The target is a Fur family transcriptional regulator from Sulfurimonas sp.

Target sequence: MINTTLLQKHNLKATPQRLEIVDVLSHNGHMNINDLYINLQMKFPSISLATIYKNVNIMLEKGFLLEVKLPDQKNVFELEKNEHSHVTCTKCSTVMDIDLDVQEILNKAQNVSNYHLSSNSLIFNGVCPRCLTLK

Starting minibinder sequence: SDAVFRLFLSELAEVRRDLKALRAELKEVRRRGGSSAEIKDIRRDVRIDRNFVGYLKEELREQGGPGSALHKRVLRDIADLQELIAELQREIQ

Predicted starting complex, target first:
């Protein structure tokens, strides 16, 4: 019910496949295409990778999903939410959302470039707390 | 392995069917004087199919073992679809 309304607000027909994509991402946060395919096959054994790829890309275009570009690994997708930044662990590849006020950095970038900037794609690479405690 | 290449062939066949359906839809929309929004949706769907074929091409590179008959057939099907996509994109222009 709620996911159907959210999809419709983005001009997306609420198909069973799209509802399952939403459900899987709600529980897992960030997933690449191959992981989505494996998860969706559990409920839709005959689903093709082409079908998932098409739905994900339509949902991206409509703003329902966001693509997070990751260094040295396949990009992941997430449900659209308030603007945020990402931190990746170089040891375990975990992706974490963080809320940063980037307005000052955006203002500096606009001053240097003379562009009117509308967005950013800020990601940090480091070592997560769990991996820092491992030997 | 042969199973992975057969999966690629199946995915490429689905793309071919989608592209043929999109070409037919384009002709029908234009014949009945359909909206620019319908053409925009067709253009988007062709672009998504183009990107998916590119995605499969990159996945194929990770499989290794060039020279098998199935691997060569997957490469030919990719090339054929890339040409069909280019033709259809020109038709939409």
């Amino acid at each position: 019910m709620i996911n159907t309304t959210l999809l419709q607000k983005h001009n997306l027909k609420a198909t069973p496949q799209r509802l399952e994509i939403v459900d899987v991402l709600s529980h897992n946060g960030h997933m690449n295409i191959n992981d989505l395919y494996i998860n969706l096959q559990m409920k839709f054994p005959s689903i093709s990778l082409a079908t998932i790829y098409k739905n994900v890309n339509i949902m991206l275009e409509k703003g329902f999903l966001l693509e997070v570009k990751l260094p040295d690994q396949k990009n992941v997708f997430e449900l659209e939410k308030n603007e945020h930044s990402h931190v990746t662990c170089t040891k375990c590849s975990t992706v974490m959302d963080i809320d940063l006020d980037v307005q000052e950095i955006l203002n500096k970038a606009q001053n240097v470039s003379n562009y009117h900037l509308s967005s950013n794609s800020l990601i940090f690479n480091g070592v997560c707390p769990r991996c820092l405690t491992l030997k | 392995s042969d199973a992975v290449f057969r999966l690629f062939l199946s995915e490429l066949a689905e793309v071919r069917r989608d592209l043929k359906a999109l070409r037919a839809e384009l002709k029908e929309v234009r014949r009945r004087g359909g909206s620019s929004a319908e053409i925009k949706d067709i253009r988007r769907d062709v672009r998504i199919d183009r990107n998916f074929v590119g995605y499969l091409k990159e996945e194929l590179r990770e499989q290794g073992g060039p020279g098998s008959a199935l691997h060569k057939r997957v490469l030919r099907d990719i090339a054929d679809l890339q040409e069909l996509i280019a033709e259809l994109q020109r038709e939409i222009q």

All structures and binding outcomes here come from computed predictions, not measurements.

## Trial 1

N51F and F52Y alter binder helix 2, where N51 rests against target Y53, and F52 against L49, A50 and Y53. With these substitutions, predicted affinity falls sharply. No reliable complex emerges, perhaps because the added bulk or hydroxyl fits this largely nonpolar patch poorly.

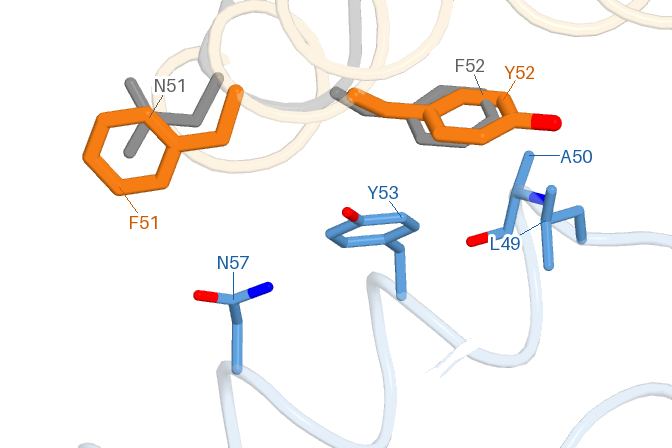
F52Y and N51F near target L49, A50, Y53 and N57, with old side chains gray, new ones orange and target residues blue. Only one of the repeated predictions is pictured each time, with dashes for its possible hydrogen bonds; only those that persist from model to model count as bonds in the text.

## Trial 2

L7I and E11P alter binder helix 1. L7 grazes target Y37, while E11 lies against S48 and L49 and hydrogen-bonds to the backbone of L49 and A50. The pair is predicted to impair binding severely, leaving placement uncertain. Proline cannot reproduce those bonds and may distort the helix.

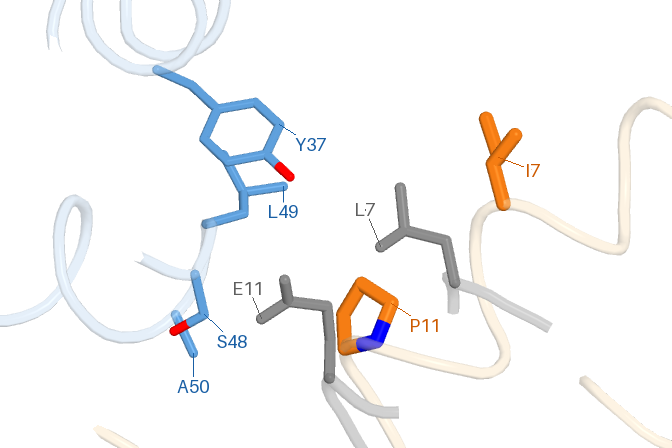
E11P and L7I near target Y37, S48, L49 and A50.

## Trial 3

E11D shortens the binder's backbone-binding glutamate, and D18E lengthens its helix 1 salt-bridge partner for target K54. They are expected to lower affinity greatly, with no dependable docking. Both charges are preserved, so reach may matter.

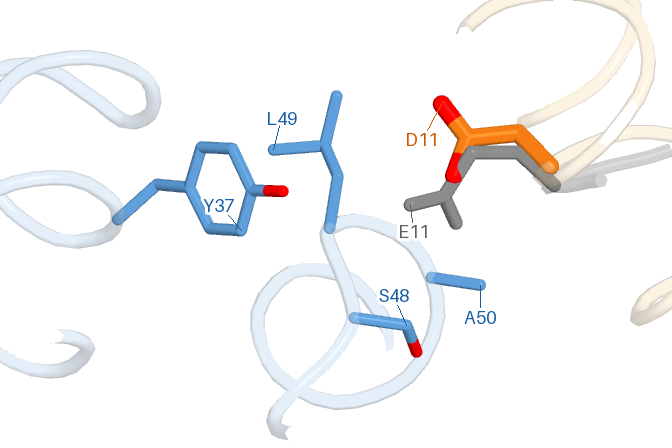
E11D near target Y37, S48, L49 and A50.

## Trial 4

E59M replaces a binder helix 2 residue that forms a salt bridge with target K74, and S68A changes a loop residue without steady target contact. Together they likely favor complex formation, and this becomes the best design so far. M59 brushes target N34 and L49, while A68 makes no lasting contact. Nonpolar contact may be worth more here than an exposed ion pair, though neither substitution is tested alone.

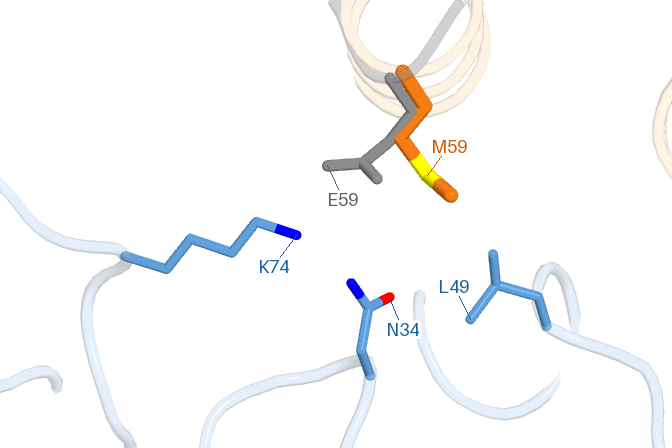
E59M near target N34, L49 and K74.

## Trial 5

R44F replaces a binder helix 2 arginine lying against target E61, near the like-charged K62, and F52K replaces the ring on target L49, A50 and Y53. The modelled interaction suffers badly, with no clear binding mode. A charge on that nonpolar patch could be costly.

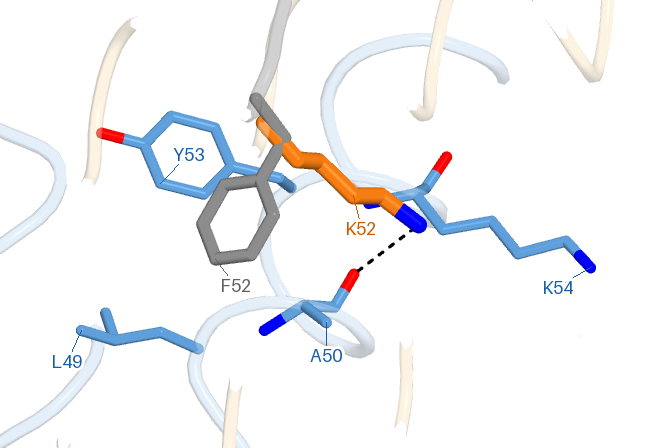
F52K near target L49, A50, Y53 and K54.

## Trial 6

L7M and F52M put methionine at the binder's light contact with target Y37 and its aromatic contact with L49, A50 and Y53. We'd expect far weaker binding than for the best design so far. The complex is unresolved, hinting that hydrophobicity alone cannot replace a flat, rigid ring.

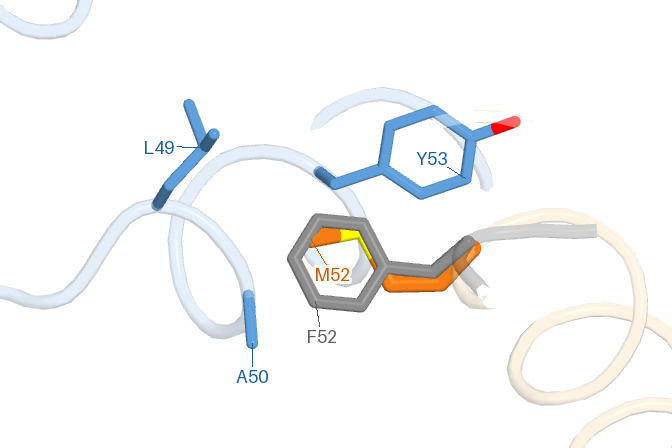
F52M near target L49, A50 and Y53.

## Trial 7

E11Y and D18E change the binder's links to the target's L49–A50 backbone and K54, respectively. Predicted affinity drops steeply, and no convincing arrangement appears. Tyrosine is probably too bulky to take over glutamate's hydrogen bonds.

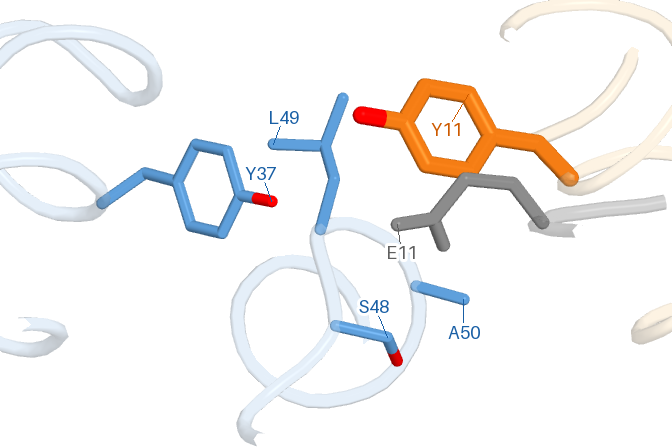
E11Y near target Y37, S48, L49 and A50.

## Trial 8

E11Y again replaces the backbone-binding glutamate, now with R47E, which reverses the binder's helix 2 charge paired with target E61. In the model, they greatly impair binding. Placement is unreliable, and repulsion from E61 may compound the loss of E11.

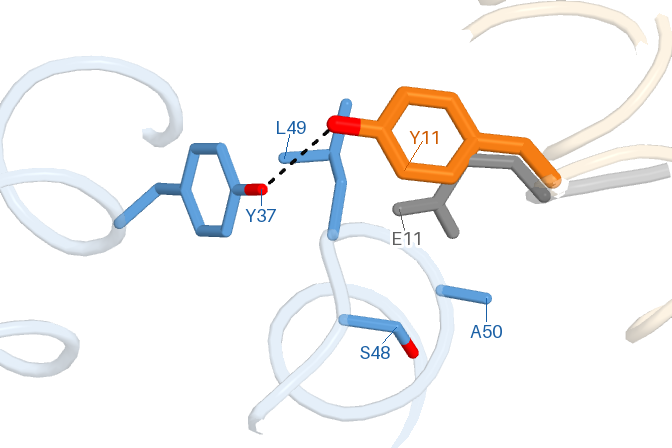
E11Y near target Y37, S48, L49 and A50.

## Trial 9

D18L replaces a binder partner of target K54. Y55M replaces a helix 2 tyrosine that touches target I33 and Y53 and hydrogen-bonds to N34. The pair is expected to leave affinity about intact, and is not carried forward.

L18 skims target A50, and M55 keeps only Y53. Binder E14 loses its hydrogen bonds to target S48 and T51, and binder D45 no longer nestles against K54. Binder D49 gains a salt bridge to that lysine, which may partly compensate.

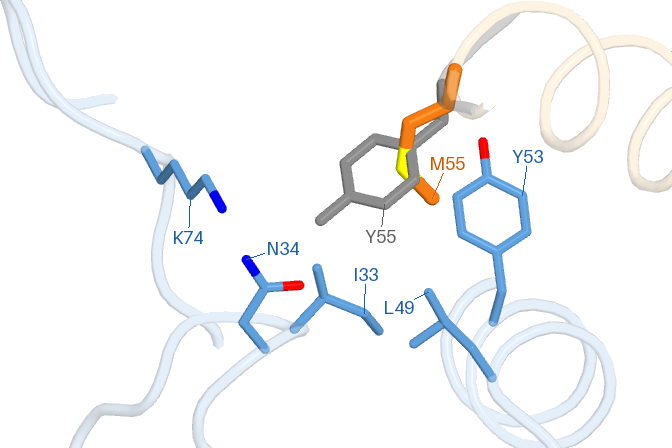
Y55M near target I33, N34, L49, Y53 and K74.

## Trial 10

N51P and F52E replace neighboring binder residues that meet target Y53, with F52 also covering L49 and A50. They likely disfavor complex formation strongly, and the binder finds no settled position. Proline may disrupt helix 2, while glutamate is ill suited to a nonpolar surface.

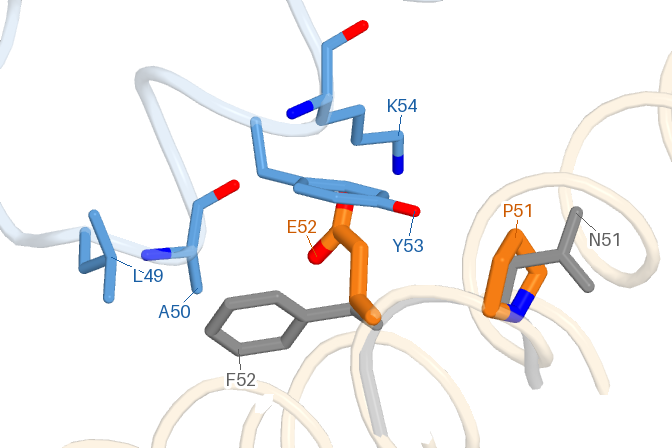
F52E and N51P, laid onto the earlier design's pose, near target L49, A50, Y53 and K54.

## Trial 11

E11Y and D45F replace binder carboxylates that engage the target's L49–A50 backbone and, from helix 2, K54. The computed interaction suffers heavily, without a trustworthy structure. Neither ring can likely reproduce those polar contacts.

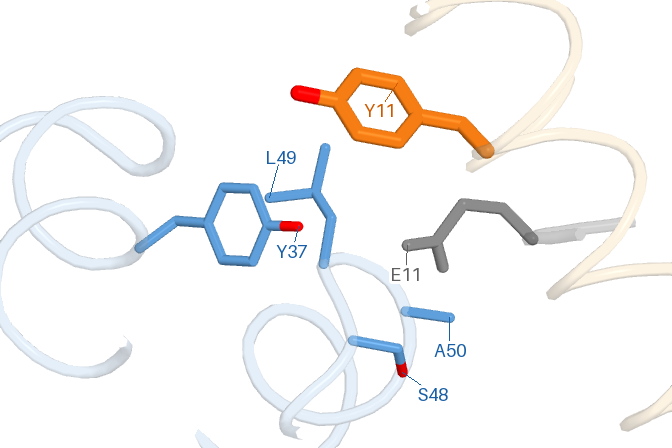
E11Y near target Y37, S48, L49 and A50.

## Trial 12

E11Q neutralizes the binder's backbone-binding glutamate, and M59Y enlarges the residue brushing target N34 and L49. We'd expect binding to be much weaker than for the best design so far.

Q11 keeps the backbone hydrogen bonds and touches target L49 but not S48, while Y59 leans on N34 and leaves L49. Since L49 and A50 begin a helix, where backbone amides attract negative charge, a neutral partner may hold less well. M59Y could also be responsible.

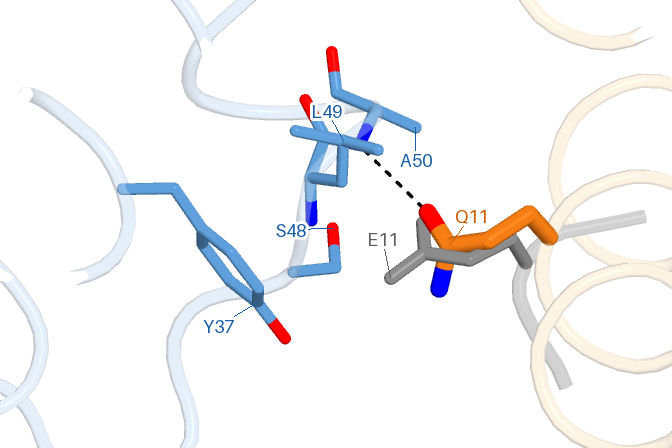
E11Q near target Y37, S48, L49 and A50.

## Trial 13

E14L replaces a binder helix 1 residue that touches target A50 and hydrogen-bonds to S48 and T51. Y55V replaces the ring meeting target I33, N34 and Y53. With them, predicted affinity falls substantially.

L14 only grazes target S48, V55 retains just Y53, and binder R47 loses its salt bridge to target E61. Trial 9 tolerates losing the same hydrogen bonds, so those alone do not explain the drop.

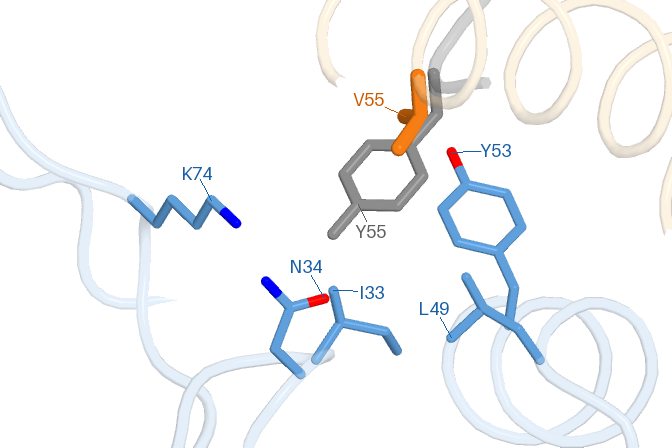
Y55V near target I33, N34, L49, Y53 and K74.

## Trial 14

F52V shrinks the binder residue covering target L49, A50 and Y53, and Y55F removes the hydroxyl from the partner of target N34. They are predicted to impair binding profoundly, yielding no credible complex. Position 55 accepts methionine in trial 9, so suspicion falls mainly on the smaller V52.

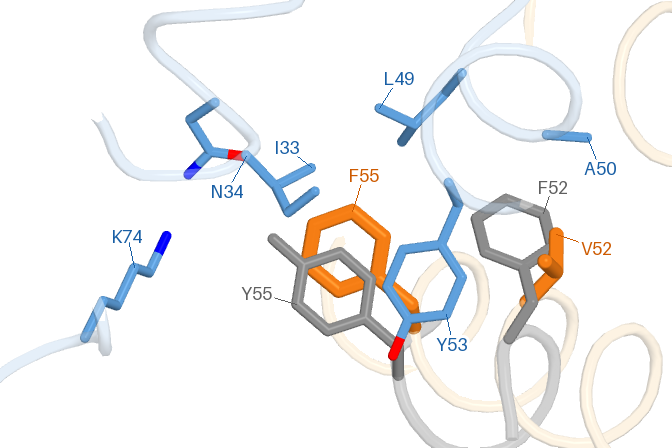
Y55F and F52V near target I33, N34, L49, A50, Y53 and K74.

## Trial 15

D45E lengthens a binder partner of target K54, and F52L replaces the ring on target L49, A50 and Y53. They are expected to lower affinity considerably.

E45 has no steady contact, and L52 reaches target A50 and Y53 but not L49. Binder D49 pairs with target K54, and binder R44 no longer sits near target K62. Those changes seem too little to offset poorer coverage of the nonpolar patch.

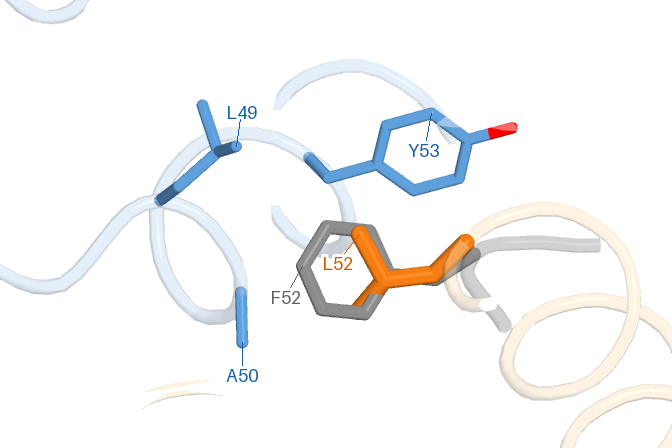
F52L near target L49, A50 and Y53.

## Trial 16

L7F enlarges the binder residue grazing target Y37, and D77N changes a helix 3 residue with no steady target contact. The pair likely favors complex formation and is kept.

F7 settles against target Y37 and L49, while N77 stays out of steady contact. The ring's wider nonpolar contact plausibly outweighs the loss of the salt bridge between binder D45 and target K54, though D77N may contribute indirectly.

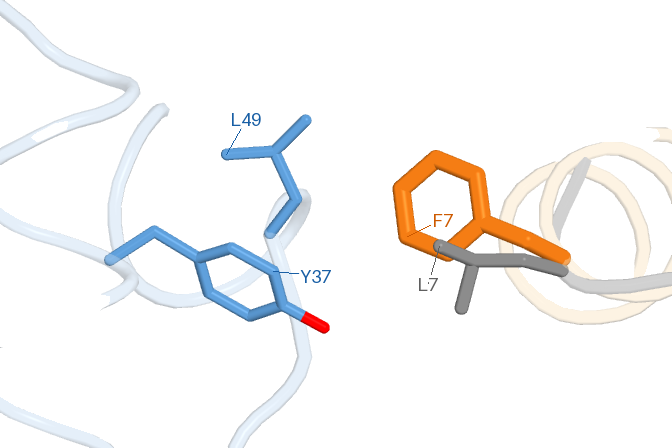
L7F near target Y37 and L49.

## What the predictions favor

The best design overall carries L7F, E59M, S68A and D77N. It is predicted to bind far better than the starting design, with a confidently modelled interface.

Final sequence: SDAVFRFFLSELAEVRRDLKALRAELKEVRRRGGSSAEIKDIRRDVRIDRNFVGYLKEMLREQGGPGAALHKRVLRNIADLQELIAELQREIQ

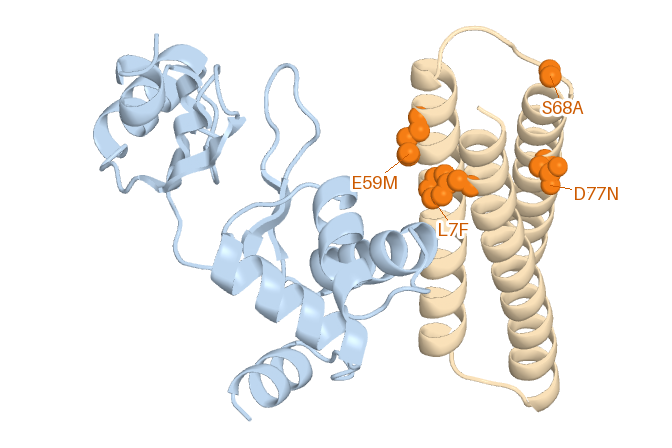
The final complex, with the target pale blue, the binder pale orange and side chains that differ from the start as orange spheres.

The predictions favor nonpolar coverage of target Y37, L49, A50 and Y53. Binder F52 sits at the center, F7 and M59 add contact with L49, and I48, N51 and Y55 lie against Y53. They also favor glutamate at binder position 11, apparently for both its reach and its charge at the start of the target helix. Every variant replacing E11 or F52 fares far worse, though each carries a second substitution.

The surrounding polar contacts appear more flexible. The final binder uses E14 for target S48 and T51, Y55 for N34, D18 for K54 and R47 for E61. Comparable predicted binding survives without the E14 and Y55 hydrogen bonds, and with a different carboxylate serving K54.

The predictions argue against replacing E11 or putting a smaller, more flexible or more polar side chain at binder position 52. More tentatively, they discourage prolines in the contact helices and a negative charge facing target E61.